Student: The target is an alpha-isopropylmalate synthase regulatory domain-containing protein from Rhodococcus.

Target sequence: MPRGAVPYLPIDPADVGRDYDAVIRVNSQSGKGGIAYLLSVDHGLELPRRLQIDFARVVQHDTDSTGTEISSKEIWTLFEDNYIRTGRRTLVAWSIDADSTLSVTLADDDGEHHHSAVGTGPVDALAQILGVEVLGLSQHSIGDSNGACGTTREHGSNSGAATYVEVRRGGKSAWGVGIDGSVVASSLNAVVAAANNLG

Starting minibinder: SEDEELERELRAKALRIGKELVRHVALPNLEADDSISLEELLRRYGVRISVNVRRKEFTQTLVEDGKPFSMTVQLPNIREFLRQ

Here is the predicted structure of the unmutated complex.
């Protein structure tokens, strides 16, 4: 499967308003800060330092197998595939009742599965359901951002939340990222994405 | 000439972007009370800018942790870019 934008359809609301008048290419040996800069200016993401390090390894591994340059679009696709759309399970539905019980529906290849749990909050409850330990969580709002070269993102929403979660199970750790207009949904998606990466 | 003027304007905007880049790269490595100037940061990270009006592109390079970072921006319309 070729990398970059090929598997992505242009129906994402963030893509509809974006001006693609600049194409950015970076070298394959790029340091973590330069890659993080591109995600910051192009997508409004402020990656925690440990995630910056983890992603720089992912980019280098990919470019070792495909060539010496990678475009900003390919960097974004790589980030999505490794941290956001991690595949195994997807969060289809969630609700929190008056007793602070989290109810979720998780879909996989076998169908939809329903779970509920009580924790110190929704993230803790979901971590119990997925059998993972949350090592850290960072979250920030996504505001207006200019592209890497001063280009303006033109889309219907200038707000949303990005959540970055590191989880652990059995001596292994992994990252997941959730982006959503709801702070709670952003957090829950991040936990699911991270748990998927644990296997 | 028009190409020379366009090159000058593009280089100036590329420099402004390079300042943002180096600030972003350097910021996690600085303490809150550091008083290092932007000019010193540009020099410390070895920021270089090259511009090619015919190819409608510019390239920025720096070195972070001994690793070169190179970003080449291709522009479909230089004048439109400069207006932003």
């Amino acid at each position: 499967m070729p990398r970059g934008a090929v598997p992505y359809l242009p129906i994402d609301p963030a893509d509809v308003g974006r001006d693609y008048d600049a194409v950015i290419r970076v070298n394959s040996q790029s340091g973590k800060g330069g890659i993080a800069y591109l995600l910051s200016v192009d997508h409004g993401l402020e990656l925690p330092r440990r995630l910056q390090i983890d992603f720089a390894r992912v980019v280098q591994h990919d470019t070792d197998s495909t060539g010496t340059e990678i475009s900003s679009k390919e960097i974004w696709t790589l980030f999505e595939d490794n941290y956001i759309r991690t595949g195994r399970r997807t969060l289809v539905a969630w609700s929190i009742d008056a007793d602070s019980t989290l109810s979720v529906t998780l879909a996989d290849d076998d169908g939809e599965h329903h779970h509920s749990a009580v924790g110190t909050g929704p993230v803790d409850a979901l971590a119990q359901i997925l059998g993972v330990e949350v090592l850290g969580l960072s979250q920030h709002s996504i505001g207006d951002s200019n592209g890497a070269c001063g280009t303006t993102r033109e889309h219907g929403s200038n707000s949303g939340a990005a959540t970055y979660v590191e989880v652990r199970r059995g001596g292994k750790s992994a990252w997941g990222v959730g982006i959503d207009g709801s702070v709670v949904a952003s957090s829950l998606n991040a936990v699911v994405a991270a748990a998927n990466n644990l296997g | 000439s028009e190409d020379e003027e366009l090159e000058r304007e593009l280089r100036a905007k590329a420099l402004r972007i390079g300042k943002e880049l180096v600030r972003h790269v350097a910021l996690p490595n600085l303490e809150a009370d550091d008083s290092i100037s932007l000019e010193e940061l540009l020099r410390r990270y070895g920021v270089r800018i090259s511009v090619n009006v015919r190819r409608k592109e510019f390239t920025q390079t720096l070195v972070e942790d001994g690793k070169p970072f190179s970003m080449t921006v291709q522009l479909p319309n230089i004048r439109e870019f400069l207006r932003q």

Tutor: Every structure and binding effect here comes from computation, and none from measurement.

Student: The first step swaps K13R, T61S and P68K in the binder. Helix residue K13 grazes target C149, strand residue T61 has no steady contact, and strand residue P68 brushes target N27 and Q29 to G31. Is this predicted to improve on the parent, our best design so far?

Tutor: No, it is a large predicted setback, with no reliable binding pose. Such faint contacts don't explain it, and the parent stays.

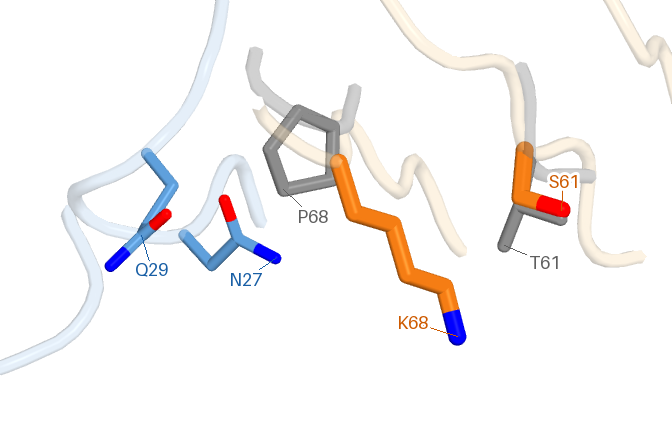
Binder swaps P68K and T61S with target N27 and Q29, showing old side chains in gray, new ones in orange and target residues in blue. Each close-up shows one of several predicted models, with close polar atoms joined by dashes; the description keeps to bonds found in a majority of the models.

Student: Next are H24Y, I36T and T61S. H24, in the first helix, rests against target Y37, while loop residue I36 and T61 make no lasting contact. Tell me what this does to predicted affinity.

Tutor: It raises it, and this becomes the parent. Y24 packs against target A36, Y37 and S40 and hydrogen-bonds to E46, although binder Q84 leaves target T151. Tyrosine's longer reach and hydroxyl plausibly help, since T36 and S61 stay off the target, but no swap is isolated.

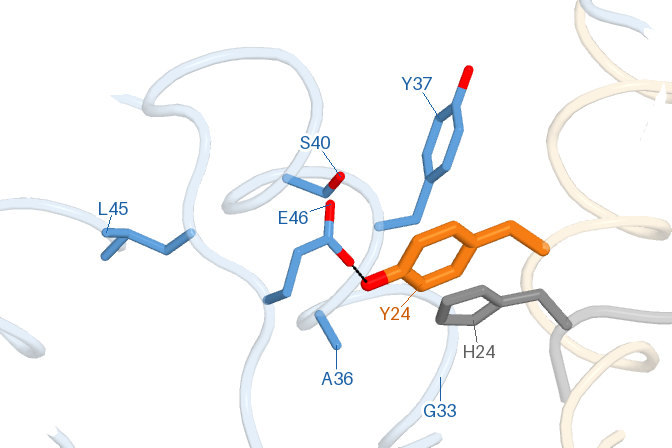
H24Y with target A36, Y37, S40 and E46.

Student: K13 now has no steady contact, and P68 skims target Q29 to G31. How does K13R with P68K change affinity?

Tutor: It probably lowers it sharply, as no credible complex is predicted. The first step's setback therefore recurs without changing position 61.

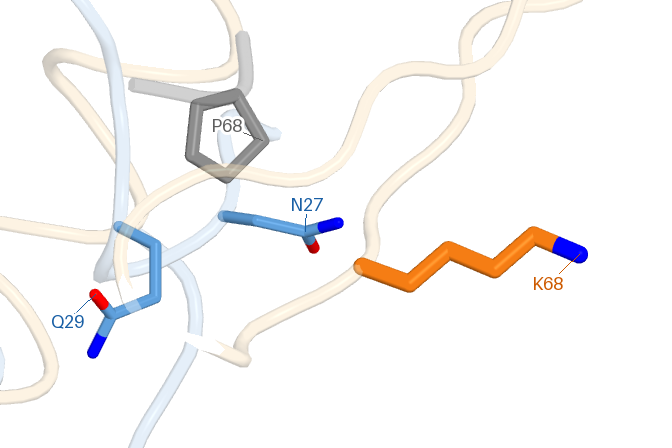
P68K, overlaid on the parent's pose, with target N27 and Q29.

Student: Helix residue L21 packs on target Y37, Y24 holds its patch around Y37, and terminal Q84 packs and hydrogen-bonds with target Y20. Briefly: L21V, Y24W, Q84M and binding?

Tutor: They badly impair predicted binding, leaving the pose uncertain. Valine may fall short of target Y37, tryptophan lacks tyrosine's hydroxyl, and methionine lacks glutamine's amide. Any could matter.

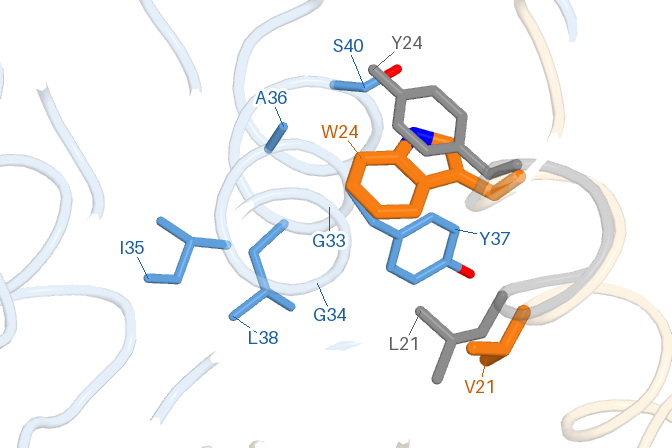
Y24W and L21V, overlaid on the parent's pose, with target G33 to L38 and S40.

Student: Helix residue E20 packs and hydrogen-bonds with target Y37, Y24 bonds to target E46, and strand residue F69 lies against target V26, S30 and G34. Are E20Q, Y24F and F69D together deleterious?

Tutor: Yes, severely so in the prediction, which finds no trustworthy pose. Aspartate puts charge where an aromatic ring packs, a likely cost, though the lost hydroxyl at 24 and charge at 20 may contribute.

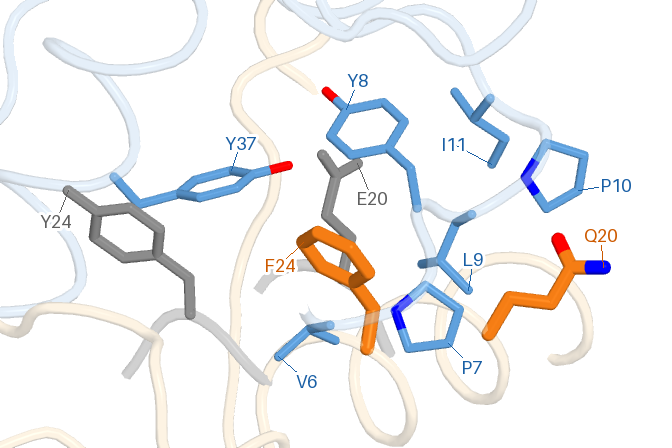
Y24F and E20Q, overlaid on the parent's pose, with target V6 to I11 and Y37.

Student: K13 is free of the target, F69 sits by target V26, and strand residue Q74 pairs its backbone with target V23. If K13A, F69L and Q74M were the only differences, would binding remain the same?

Tutor: No, it is expected to fall steeply, with no dependable pose. Leucine is hydrophobic but may not replace a broad, flat ring. Methionine keeps the backbone groups used for pairing, so that contact offers no explanation.

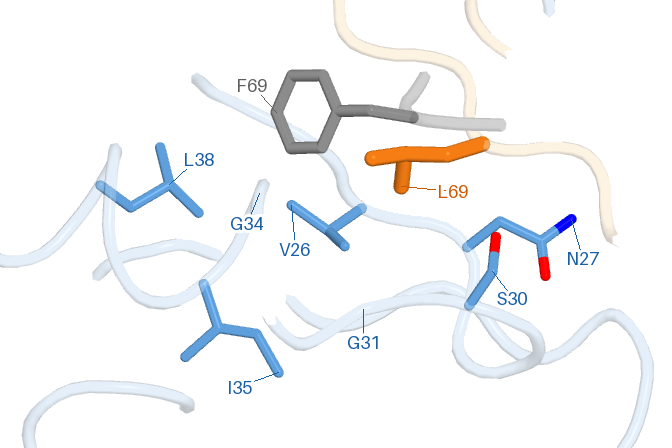
F69L with target V26, S30, G34 and L38.

Student: P28, in the first helix, just reaches target R49, and F81, in the last helix, grazes target Y20. Are P28N and F81Y predicted to improve on the parent?

Tutor: Yes, a large predicted improvement, and this is the new parent. N28 makes a backbone hydrogen bond to target R49 and also bonds to Q52, while Y81 packs on target Y20. Binder N29 gains a hydrogen bond to target K32 as binder D65 loses its salt bridge there. Replacing proline may relax the helix while supplying an amide for polar neighbours, but the two swaps can't be separated.

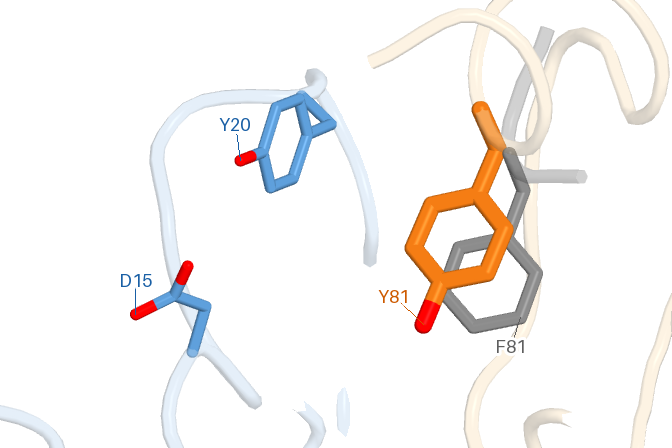
F81Y with target D15 and Y20.

Student: P68 now has a backbone hydrogen bond to target N27, while K13 and loop residue N77 have no steady partner. Tell me what K13R, P68K and N77G do to affinity.

Tutor: They lower predicted affinity greatly, and no convincing pose emerges. Losing proline and adding glycine could loosen both ends of the strand that pairs with the target.

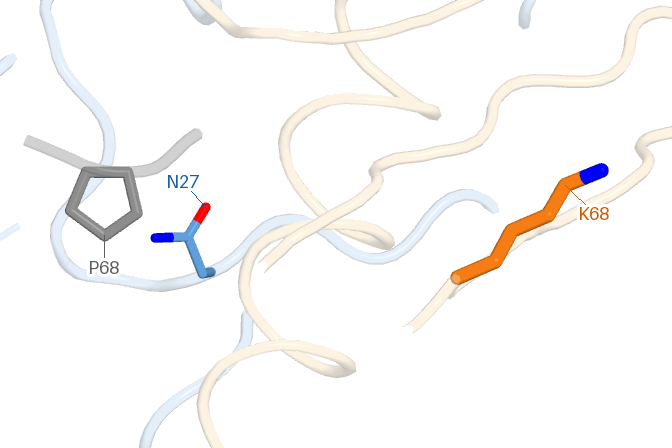
P68K, overlaid on the parent's pose, with target N27.

Student: Q74 pairs with target V23 and hydrogen-bonds to target R25, and K13 remains unengaged. How does K13R with Q74E change affinity?

Tutor: It probably lowers it a great deal, with no reliable complex predicted. Glutamate would seem to suit an arginine neighbour, so the contacts don't explain this.

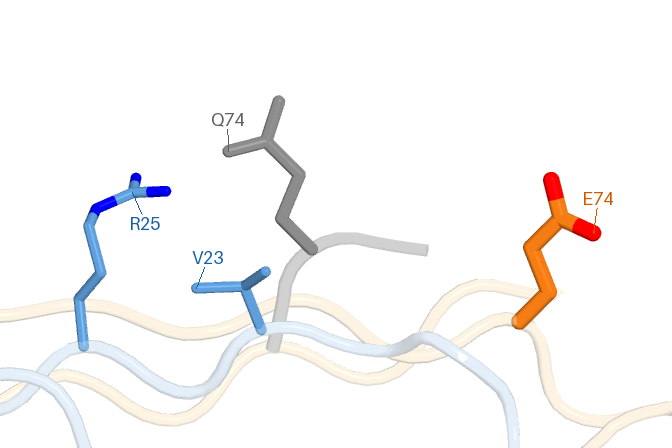
Q74E, overlaid on the parent's pose, with target V23 and R25.

Student: P68 bonds to target N27, and Q74 to target V23 and R25. Briefly: P68K plus Q74E and binding?

Tutor: They strongly impair modelled binding, and the pose is unresolved. Both alter the pairing strand, and this setback needs no K13R.

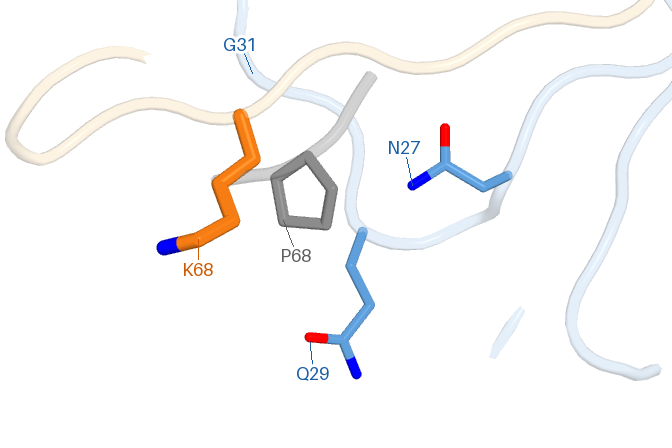
P68K, overlaid on the parent's pose, with target N27, Q29 and G31.

Student: Neither K13 nor S50, in the first strand, steadily touches the target. Is K13R with S50D deleterious?

Tutor: Yes, strongly deleterious by prediction. R13 packs and hydrogen-bonds with target Y20, while D50 finds no partner. The pose shifts, and binder K67, F69 and P76 lose their packing on target G31, S30 and D21, respectively. Arginine may favor a position that costs more than it gains, though aspartate, a poor strand former, could also disturb the fold.

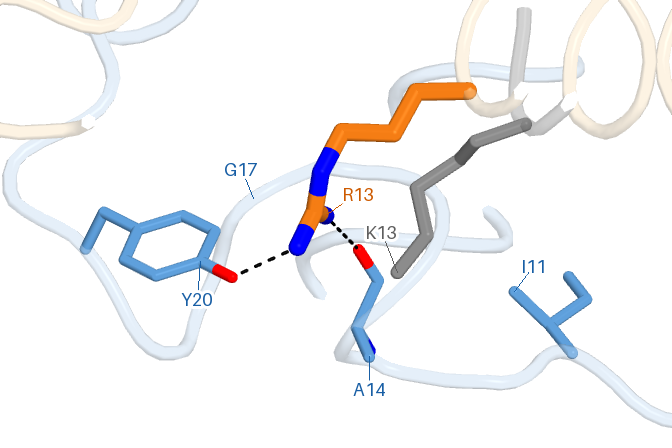
K13R with target I11, A14, G17 and Y20.

Student: P68 has its backbone bond to target N27, and N77 has no stable contact. If P68K and N77G were the only differences, would binding remain the same?

Tutor: No, predicted binding drops sharply, without a credible pose. Lysine could make the same backbone bond, so proline's rigidity may be what matters, although N77G remains a suspect.

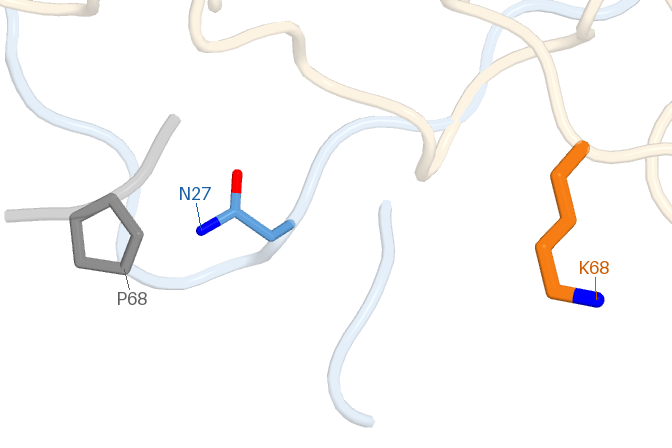
P68K, overlaid on the parent's pose, with target N27.

Student: E39, in the second helix, is off the interface, and Q74 bonds to target V23 and R25. Are E39D and Q74E predicted to improve on the parent?

Tutor: No, they are predicted to bind worse, though a pose survives. D39 stays off the target. E74 keeps the V23 pairing, packs on V23 and R25, and forms a salt bridge with R25. Binder K13 and I17 gain packing on target D15, and Y24 on target I11. However, binder E20 leaves target Y37, K67 leaves target G31, and N28 loses its backbone bond to target R49. Those losses may outweigh the new charge pair.

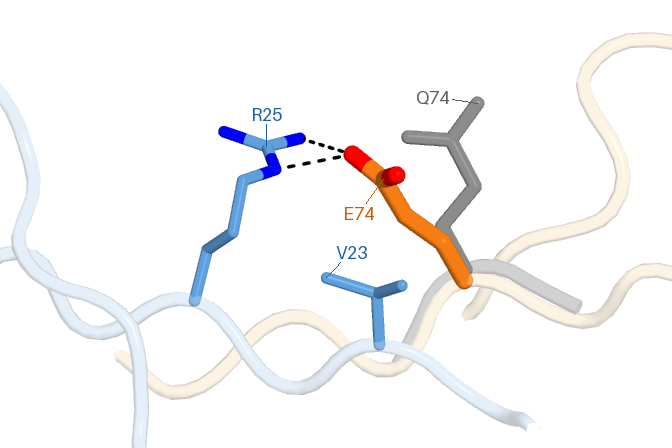
Q74E with target V23 and R25.

Student: K13 has no steady contact, E20 packs on target Y37, and strand residue E64 forms a salt bridge with target K32 and bonds to the backbone of G33. Tell me what K13S, E20Q and E64I do to affinity.

Tutor: They lower it drastically in the prediction, with no dependable pose. Isoleucine can make neither of E64's polar interactions, a plausible cause, though it isn't tested alone.

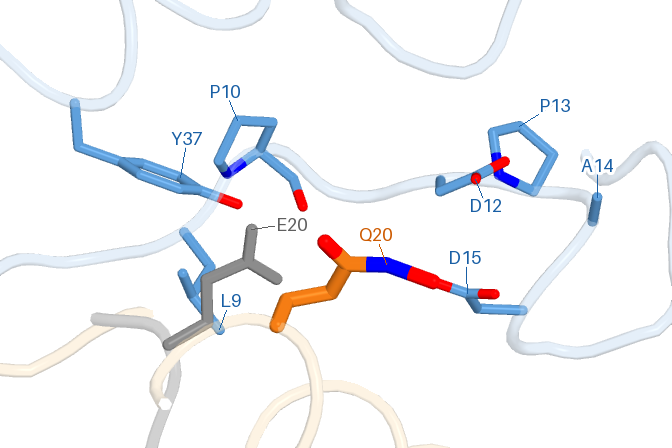
E20Q with target L9, P10, D12 to D15 and Y37.

Student: With K13 unengaged and P68 bonded to target N27, how does the K13R and P68K pair change affinity in this parent?

Tutor: It probably lowers it sharply again, leaving no clear pose. The predicted gain from N28 and Y81 doesn't rescue the pair.

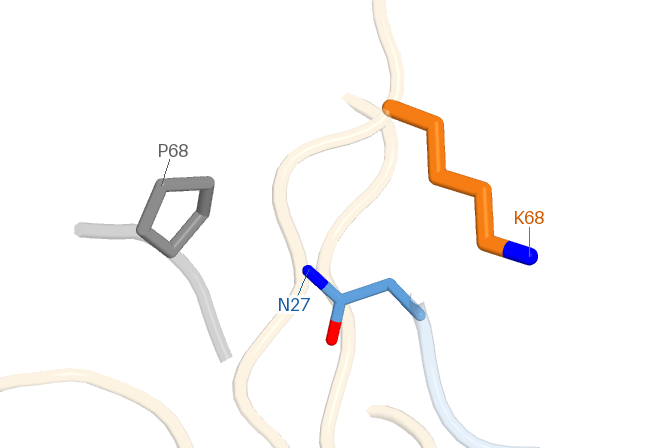
P68K, overlaid on the parent's pose, with target N27.

Student: Y24 packs on target A36, Y37 and S40 and bonds to E46, while R83, in the last helix, has no lasting contact. Briefly: Y24F, R83F and binding?

Tutor: They heavily impair predicted binding, and no firm pose remains. F24 cannot bond to target E46, suggesting that the hydroxyl helps. Yet the starting histidine docks without that bond, and an exposed F83 may do its own harm.

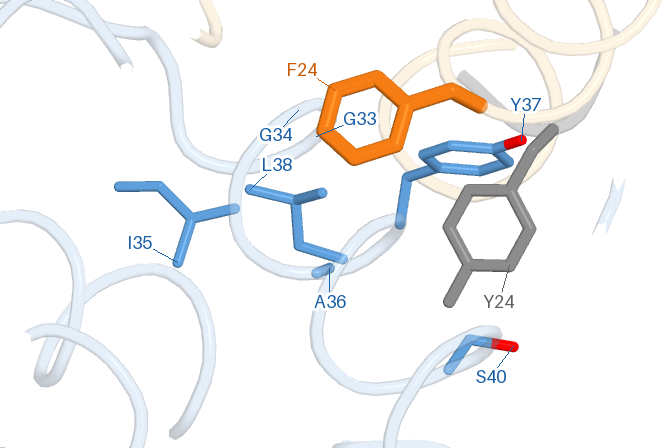
Y24F, overlaid on the parent's pose, with target G33 to L38 and S40.

Student: R16, in the first helix, has no steady partner, and F69 packs on target V26, S30 and G34. Is R16Q with F69P deleterious?

Tutor: Yes, the predicted loss is large, with no reliable complex. Proline removes the aromatic ring and may distort the strand beside binder S70, which pairs with target N27. R16Q could contribute too.

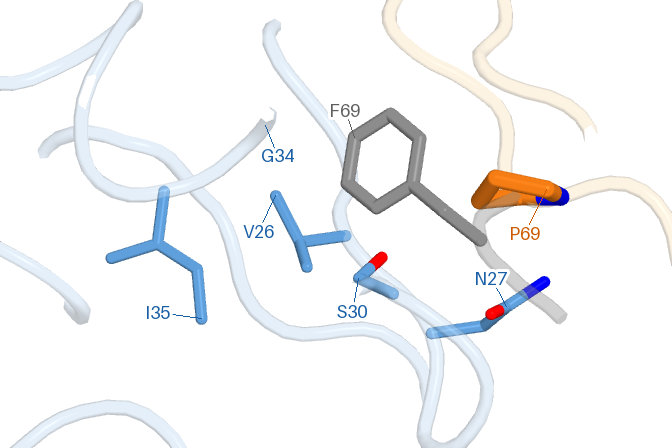
F69P with target V26, N27, S30, G34 and I35.

Student: Which design comes out best?

Tutor: The one carrying H24Y, I36T, T61S, P28N and F81Y, predicted to bind far better than the start.

Final sequence: SEDEELERELRAKALRIGKELVRYVALNNLEADDSTSLEELLRRYGVRISVNVRRKEFTQSLVEDGKPFSMTVQLPNIREYLRQ

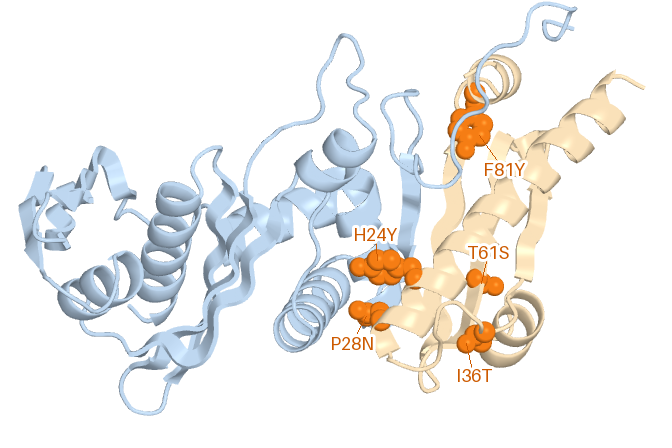
The final complex, with the target in pale blue, the binder in pale orange and side chains that differ from the start as orange spheres.

Student: What does this target want from a binder?

Tutor: The predictions favor a strand whose backbone at 70, 72 and 74 pairs with target N27, R25 and V23. They favor proline at 68, phenylalanine at 69 against target V26, S30 and G34, hydrophobic M71 against target I24 and L38, and glutamine at 74. Acidic binder residues E57 and E64 meet target R25 and K32.

In the first helix, they favor E20 and L21 against target Y37, V25 against target G33, and a tyrosine at 24 reaching target E46. Amides at 28 and 29 suit the polar target residues K32, R49 and Q52. Binder Y81 and Q84 rest on target Y20, and P76 on target D21.

The predictions argue against replacing F69 or Y24, removing the acid at 64, or introducing K13R, P68K or Q74E, though each is tested only alongside other swaps. A new contact appears worthwhile only if the rest of the interface holds.